The binder covers a surface of CpcD, from Cyanophyceae, made of several strands and their adjoining loops. The strands present many nonpolar side chains, while the loops carry several charged ones.

Target sequence: MQNSSKCTTSYKILTSPSQYQPCHIRVPDLNKPIAAIRSDGKYYSLFKITDDTQQAVQLIKRLSARGEETIITKTVKGYGIWVFEPEAIA

Starting binder, a nanobody (VHH) of 119 residues: EVQLVESGGGVVQPGGSLRLSCAASGFNLDYYQVSWVRQAPGKGPEWVSWILSFLDITFYADSVKGRFTISRDNSKNTLYLQMNSLRPEDTALYYCATDSGYRGQILSSSQGTLVTVSS

The predicted pose of the binder on its target:
Amino acid sequence: MQNSSKCTTSYKILTSPSQYQPCHIRVPDLNKPIAAIRSDGKYYSLFKITDDTQQAVQLIKRLSARGEETIITKTVKGYGIWVFEPEAIA
Amino acid sequence: EVQLVESGGGVVQPGGSLRLSCAASGFNLDYYQVSWVRQAPGKGPEWVSWILSFLDITFYADSVKGRFTISRDNSKNTLYLQMNSLRPEDTALYYCATDSGYRGQILSSSQGTLVTVSS
């Protein structure tokens, strides 16, 4: 049974700066703007930055288990983990 | 352990300038969002400016846009706030803080330096 154990995850990895636009957003429950990226018309807020690949994998697993839609930005500095903000105000 | 030490506060006349510094130790500025926060007498904290060096994202409060500039040292361990065209309402305790990134939760902050703008 090939591929029968694979699950679709709700994350994607972006390795090029042209694939997203860094910005700041507001969300209704916070009084300050927070760091974000825009990709494919959606806004994602920063969850964590790490240079540890295993920590990044574990975070993706935990966020996926909670149903969060996630983007990972891989740069020379490490990994940014970003979570979809459906109520973001740009 | 992350430690933040600020300096550069003092008394200045309206229209003057000051440069605040925030030296980080045990901390790589590339991996954390770092903020300048001020608290004026009788008021709550205001996030004046912050930078996330990972993607070079910056923020300025509307009250300081065009007058204040956040930057970092080429050595990557010191954050600066250049404050120009200072006004009496800029009088406050200024401190720097790092956060986890997630929804602005603060992990560490400096003790603060007083900036007084008066004649």
């Amino acid at each position: 049974m090939q591929n029968s154990s694979k699950c679709t995850t709700s994350y994607k990895i972006l390795t090029s700066p042209s694939q997203y636009q860094p910005c700041h957003i507001r969300v209704p429950d916070l009084n300050k703007p927070i760091a974000a990226i825009r990709s494919d018309g959606k806004y994602y807020s920063l969850f964590k930055i790490t240079d540890d690949t295993q920590q990044a994998v574990q975070l993706i697993k935990r966020l996926s288990a909670r149903g969060e839609e996630t983007i990972i930005t891989k740069t020379v500095k490490g990994y940014g983990i970003w979570v979809f903000e459906p109520e973001a105000i740009a | 352990e992350v430690q933040l030490v600020e300096s550069g506060g003092g008394v200045v006349q309206p229209g003057g300038s000051l440069r605040l510094s925030c030296a980080a130790s045990g901390f790589n500025l590339d991996y954390y969002q770092v903020s300048w926060v001020r608290q004026a007498p009788g008021k709550g904290p205001e996030w004046v400016s912050w930078i996330l060096s990972f993607l070079d994202i910056t923020f300025y409060a509307d009250s300081v846009k065009g007058r204040f500039t956040i930057s970092r040292d080429n050595s990557k361990n010191t954050l600066y706030l250049q404050m120009n065209s200072l006004r009496p309402e800029d009088t406050a305790l200024y401190y720097c803080a790092t956060d986890s990134g997630y929804r602005g939760q603060i992990l560490s902050s400096s003790q603060g330096t007083l900036v007084t703008v008066s004649s």

Every structure and outcome here comes from a computational prediction of the interface, with nothing measured. Numbering runs sequentially along each chain and follows no antibody scheme. Each candidate makes substitutions in the parent sequence, the best binder so far.

## Position 57

Problem: What is the expected binding outcome of Ile57 to Trp?

Solution: Probably unchanged binding, so the parent sequence stays. Both side chains rest against target Pro22. The position apparently has room for a large nonpolar ring, but the extra surface finds no new partner.

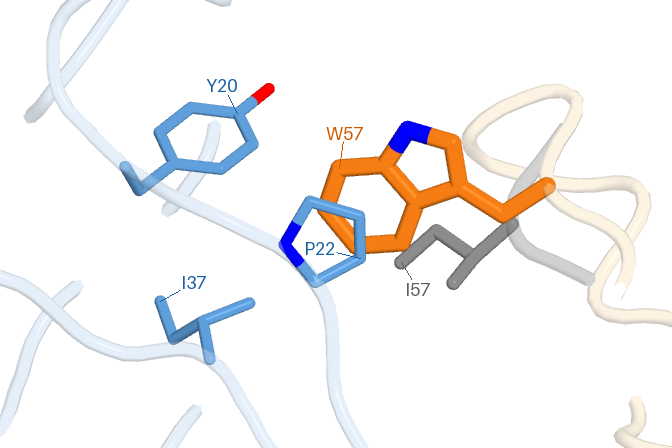
Ile57 to Trp near target Tyr20, Pro22 and Ile37, with the old side chain gray, the new one orange and target residues blue. Throughout, dashed lines are the polar contacts of just the one model drawn; the text goes by what most predictions agree on, which may be fewer bonds.

## Position 59

Problem: Should I expect Phe59 to Val to leave binding intact, or change it?

Solution: Expect a change for the worse, so Phe59 stays. Its ring lies against target His24, whereas valine meets target Pro22 and Cys23. Binder Tyr31 also loses its hydrogen bond to the backbone of target Lys77. A flat aromatic face may suit the histidine better than a short branch.

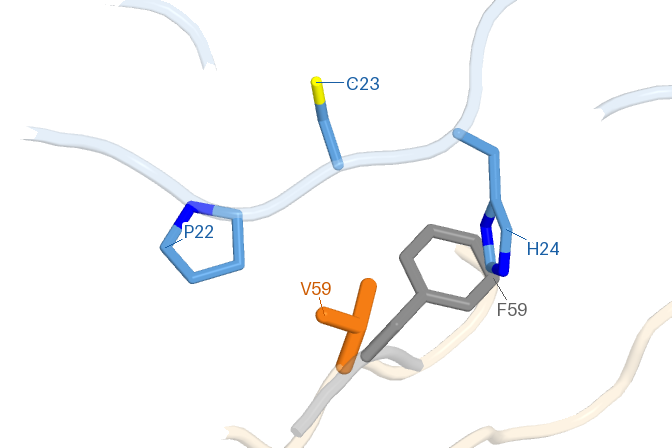
Phe59 to Val beside target Pro22, Cys23 and His24.

## Position 101

Problem: Would Gly101 to Asp strengthen how the binder grips the target?

Solution: No, predicted binding stays roughly where it was, and Gly101 remains. Glycine only grazes target Leu46, while aspartate forms a salt bridge with target Lys48. The cost of drawing both charges away from water may offset their attraction.

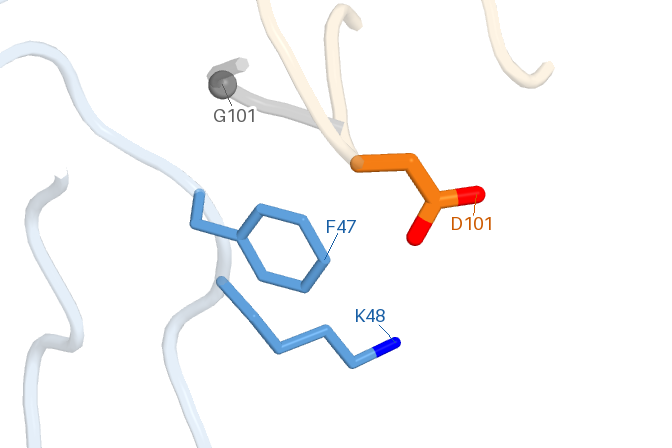
Gly101 to Asp beside target Phe47 and Lys48.

## Position 55

Problem: What is the expected binding outcome of Leu55 to Phe?

Solution: Probably diminished binding, so Leu55 stays. Leucine touches target Tyr20, Pro22 and Trp82, but phenylalanine lies against target Ile49, Thr75, Tyr79 and Gly80. Binder Tyr31 loses its hold on target Lys77, suggesting that the larger ring disturbs the surrounding fit.

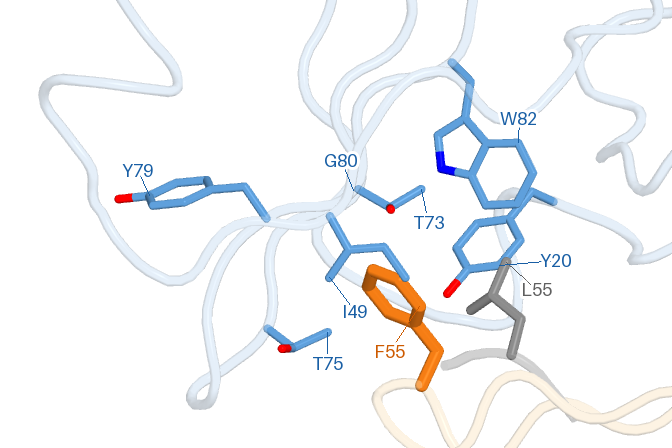
Leu55 to Phe among target Tyr20, Ile49, Thr75, Tyr79, Gly80 and Trp82.

## Position 30

Problem: Should I expect Asp30 to Glu to leave binding intact, or change it?

Solution: Expect it to remain intact, and the parent sequence stands. Aspartate forms a salt bridge with target Lys77, while the longer glutamate finds no lasting partner. That bridge therefore seems to contribute little.

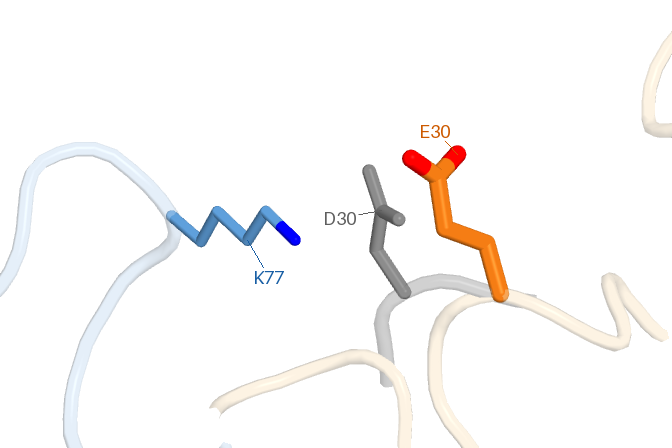
Asp30 to Glu near target Lys77.

## Positions 54 and 55

Problem: Would Phe54 to Val with Leu55 to Phe strengthen the grip?

Solution: No, the modelled grip weakens, and neither is kept. Val54 touches target Lys77 and makes a backbone hydrogen bond to target Thr75. Phe55 takes over target Ile49, Gly78, Tyr79 and Gly80 from the old Phe54, abandoning leucine's partners. Phe55 is also unfavorable alone, so valine need not be at fault.

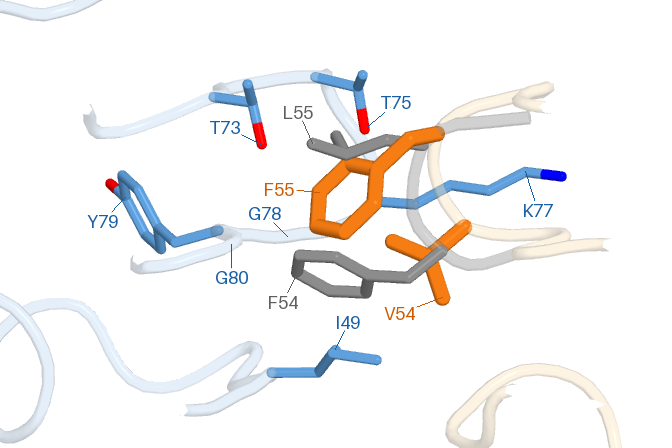
Phe54 to Val and Leu55 to Phe near target Ile49, Thr75, Lys77 and Tyr79.

## Position 53

Problem: What is the expected binding outcome of Ser53 to Pro?

Solution: Probably unchanged binding, so Ser53 stays. Its backbone hydrogen bond to target Lys77 disappears with proline. Binder Trp47 and Trp50 gain contacts while binder Asp30 and Tyr31 lose some, perhaps an even trade.

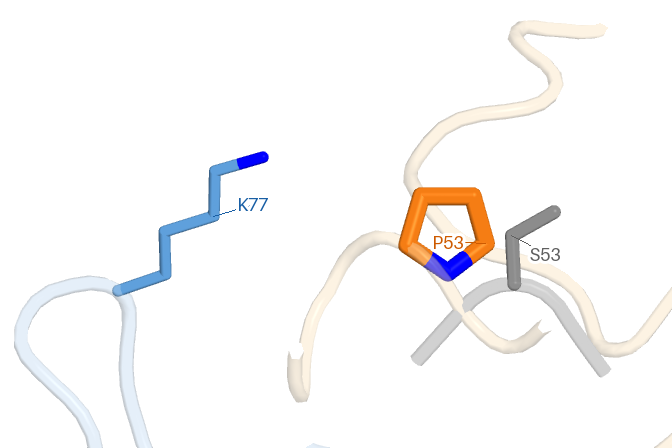
Ser53 to Pro near target Lys77.

## Positions 55 and 103

Problem: Should I expect Leu55 to Trp with Arg103 to Gly to leave binding intact, or change it?

Solution: Expect a large change for the worse, and both are dropped. The binder cannot be placed reliably, so its new contacts are unknown. Glycine cannot supply arginine's salt bridges to target Asp29 and Glu85 or its packing against target Leu30, and tryptophan may crowd leucine's site. Either or both could be responsible.

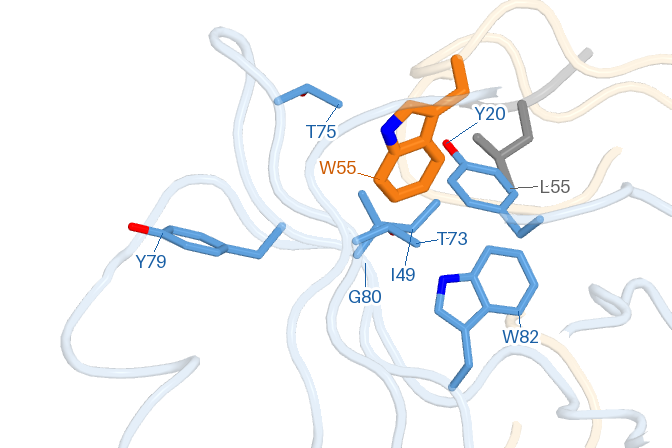
Leu55 to Trp with target Tyr20, Ile49, Tyr79 and Trp82.

## Position 33

Problem: Would Gln33 to Met strengthen the binder's hold?

Solution: No, computed binding is about the same, and the parent sequence stays. Methionine settles against target Ala35, which glutamine hardly reaches. Binder Tyr31, however, loses contact with target Ile49 and Asp51, possibly cancelling any benefit.

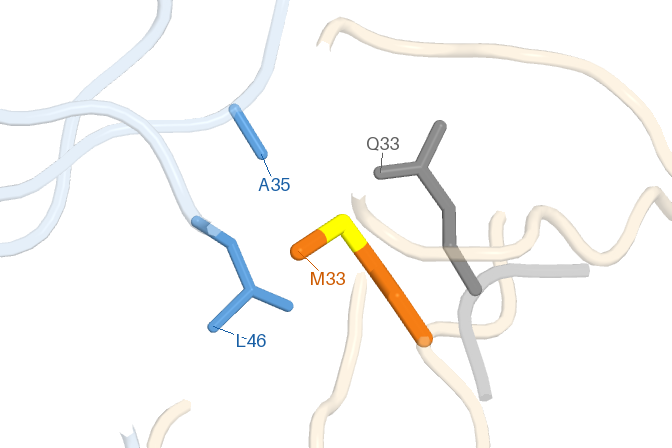
Gln33 to Met beside target Ala35 and Leu46.

## Position 54

Problem: What is the expected binding outcome of Phe54 to Leu?

Solution: Probably much improved binding, and this candidate becomes the parent sequence. Leucine touches fewer residues, but keeps target Ile49 and Lys77 and adds a backbone hydrogen bond to target Thr75. Binder Leu52 now reaches target Trp82, and binder Trp47 meets target His24 and Pro33, although the salt bridge from binder Asp30 is lost. A smaller nonpolar side chain may let the whole face seat better.

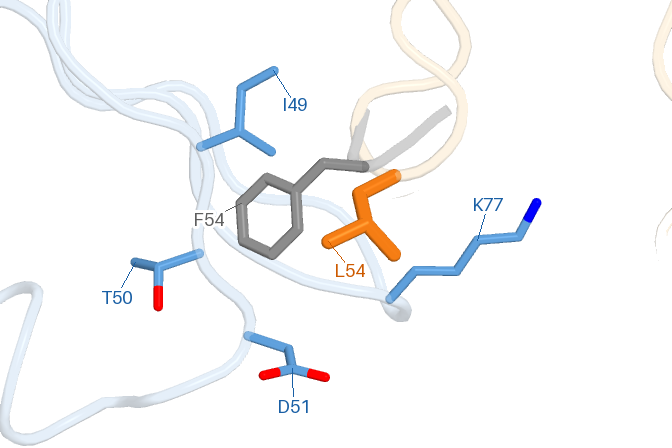
Phe54 to Leu beside target Ile49, Thr50, Asp51 and Lys77.

## Positions 54 and 102

Problem: Should I expect Leu54 to Gly with Tyr102 to Gln to preserve binding, or change it?

Solution: Expect it to become far worse, so neither is kept. Glycine gives up leucine's packing on target Ile49 and Lys77 and the hydrogen bond to target Thr75. Glutamine only brushes target Phe47, where tyrosine rests. Lost packing is a likely cause, though the two effects cannot be separated.

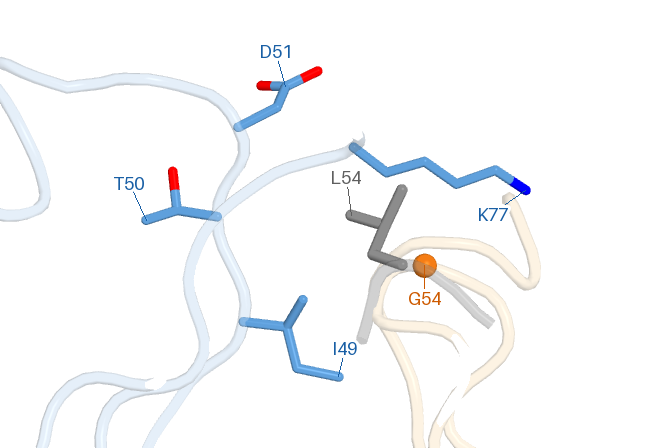
Leu54 to Gly near target Ile49, Thr50, Asp51 and Lys77.

## Position 57 again

Problem: Would Ile57 to Thr strengthen the grip?

Solution: No, it is predicted to weaken the grip, and Ile57 stays. In this parent sequence, isoleucine lies against target Tyr20, Pro22 and Trp82, whereas threonine just skims the proline. A smaller, more polar side chain probably covers these rings poorly.

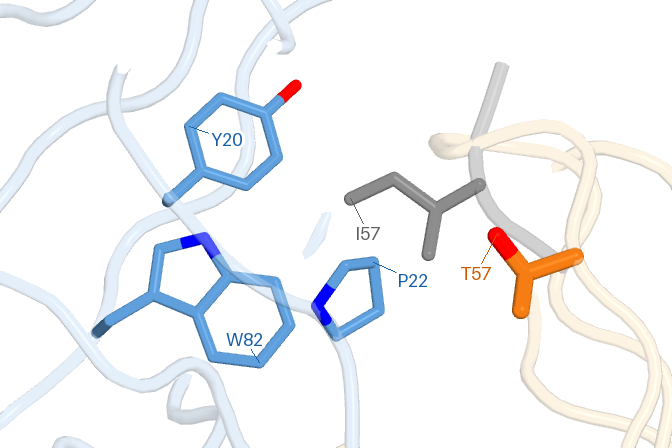
Ile57 to Thr beside target Tyr20, Pro22 and Trp82.

## Positions 33 and 102

Problem: What is the expected binding outcome of Gln33 to Leu with Tyr102 to Glu?

Solution: Probably improved binding, and both enter the parent sequence. Leu33 packs against target Ala35 and Leu46, nonpolar residues that glutamine scarcely meets. Glu102 trades ring packing on target Phe47 for hydrogen bonds between its backbone and that of target Leu46 and Phe47. Binder Trp50 also gains a hydrogen bond to target His24. Neither substitution can be credited alone.

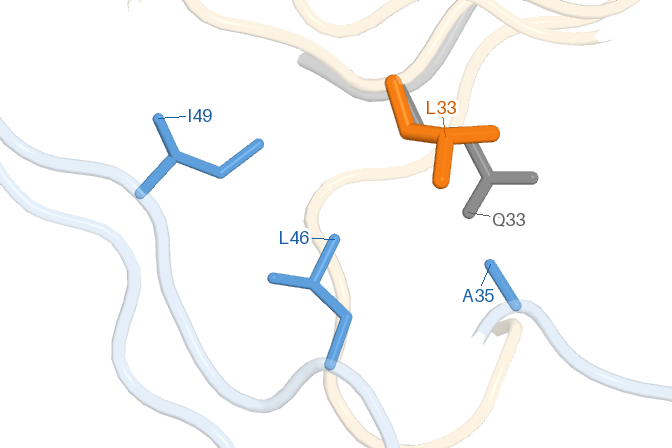
Gln33 to Leu beside target Ala35, Leu46 and Ile49.

## Positions 33 and 52

Problem: Should I expect Leu33 to Ala with Leu52 to Ile to leave binding intact, or change it?

Solution: Expect it to stay intact, and the pair is not adopted. The short alanine loses leucine's packing against target Ala35 and Leu46, while Ile52 retains target Leu46, Ile49 and Trp82. A level result from a pair can mean two neutral substitutions or two opposing ones.

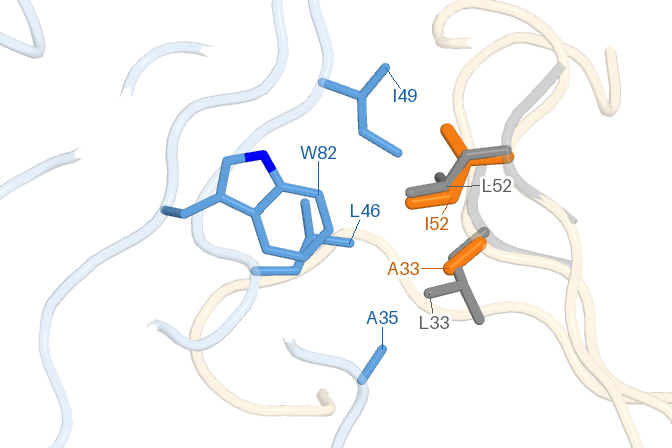
Leu33 to Ala and Leu52 to Ile near target Ala35, Leu46, Ile49 and Trp82.

## A charge at position 57

Problem: Would Ile57 to Glu strengthen the binder's hold?

Solution: No, the predicted hold is far weaker, so Ile57 remains. Glutamate offers a hydrogen bond to target Tyr20 in place of packing against that residue and target Pro22. The bond probably cannot repay the cost of putting a charge on a largely nonpolar patch.

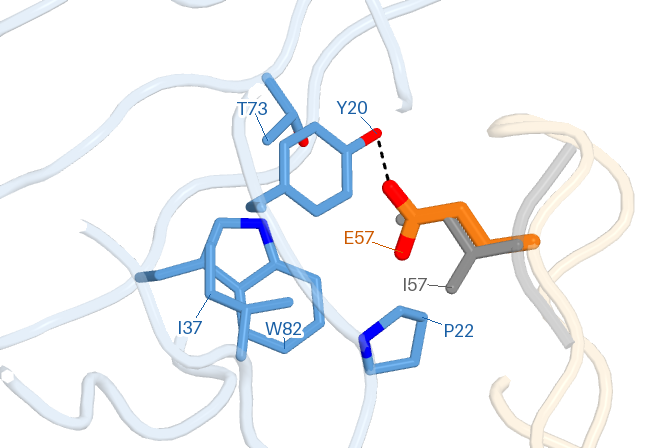
Ile57 to Glu near target Tyr20, Pro22 and Trp82.

## Positions 54 and 56

Problem: What is the expected binding outcome of Leu54 to Gln with Asp56 to Asn?

Solution: Probably diminished binding, and both are dropped. Gln54 keeps the backbone hydrogen bond to target Thr75 and contact with target Lys77, but loses target Ile49, Thr50, Asp51 and Gly78. Neutral Asn56 loses aspartate's salt bridge to target Lys77. Either loss could matter.

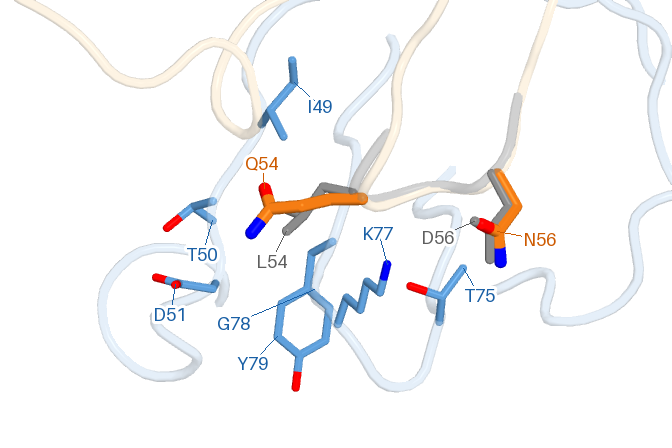
Leu54 to Gln and Asp56 to Asn near target Ile49, Thr75 and Lys77.

## A charge at position 55

Problem: Should I expect Leu55 to Glu to preserve binding, or change it?

Solution: Expect a change for the worse, so Leu55 stays. Leucine now rests on target Tyr79 and Gly80. Glutamate forms hydrogen bonds to target Thr73 and the backbone of target Gly80, but these neutral partners may compensate poorly for the water its charge gives up.

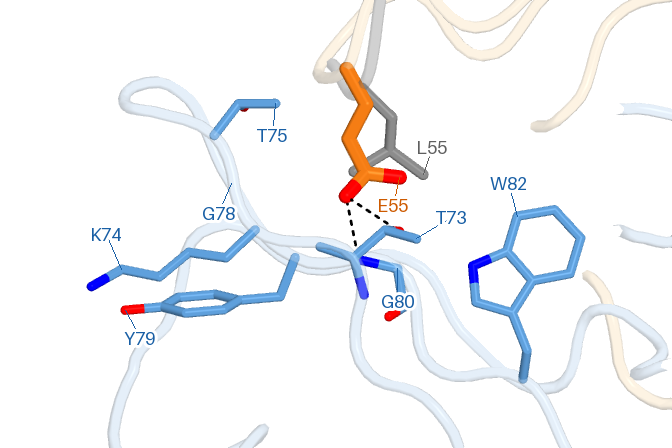
Leu55 to Glu near target Thr73, Thr75, Tyr79 and Gly80.

## A charge at position 53

Problem: Would Ser53 to Lys strengthen the grip?

Solution: No, modelled binding hardly moves, and Ser53 remains. Serine makes only glancing contact with target Lys77 here, and lysine brings a like charge close to it. Flexible side chains and surrounding water may soften the repulsion.

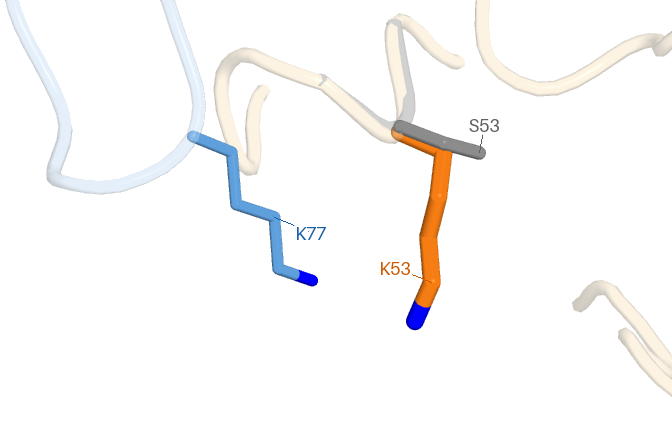
Ser53 to Lys near target Lys77.

## Position 52

Problem: What is the expected binding outcome of Leu52 to Ile alone?

Solution: Probably improved binding, and Ile52 is carried forward. Both isomers touch target Leu46, Ile49 and Trp82, so the contacts do not explain the gain. Since the same substitution brings no benefit alongside Leu33 to Ala, the alanine appears to cancel it.

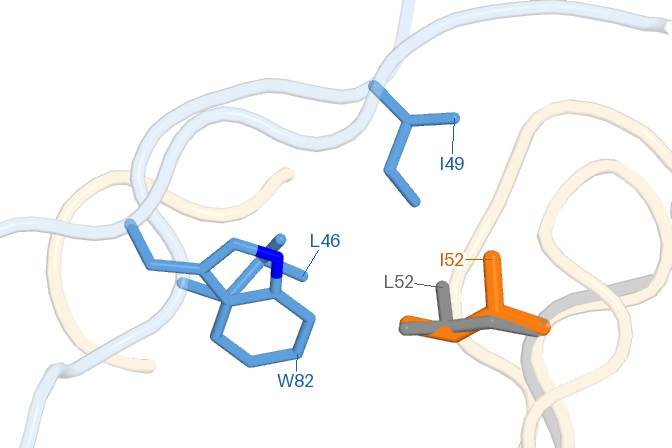
Leu52 to Ile beside target Leu46, Ile49 and Trp82.

## The resulting binder

The best candidate combines Gln33 to Leu, Leu52 to Ile, Phe54 to Leu and Tyr102 to Glu. Its predicted binding is far better than that of the start, and its interface is modelled with confidence.

Final sequence: EVQLVESGGGVVQPGGSLRLSCAASGFNLDYYLVSWVRQAPGKGPEWVSWIISLLDITFYADSVKGRFTISRDNSKNTLYLQMNSLRPEDTALYYCATDSGERGQILSSSQGTLVTVSS

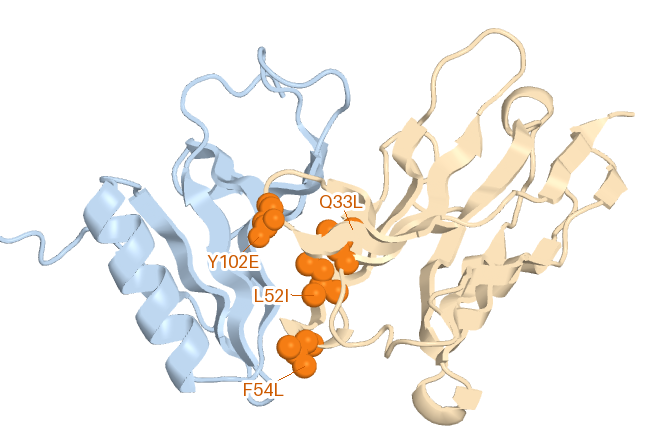
The final complex, with the target pale blue, the binder pale orange and side chains that differ from the start as orange spheres.

## What this target wants

The predictions favor medium-sized nonpolar side chains at the heart of the interface. Binder Leu54, the clearest single gain, lies against target Ile49 and Lys77. Binder Ile52 and Leu33 share target Leu46, and binder Leu55 covers target Tyr79 and Gly80. Binder position 57 suits a substantial nonpolar residue near target Pro22, and position 59 prefers phenylalanine to valine beside target His24.

Around these, the favored model has backbone hydrogen bonds from binder Glu102 to target Leu46 and Phe47, and salt bridges from binder Arg103 to target Asp29 and Glu85, though neither position is tested alone. Binder positions 30, 53 and 101 tolerate the substitutions tried without benefiting.

The predictions argue against phenylalanine at binder positions 54 and 55, glutamate at 55, and threonine or especially glutamate at 57. At those last two positions, new hydrogen bonds do not appear to make up for a nonpolar side chain that fits.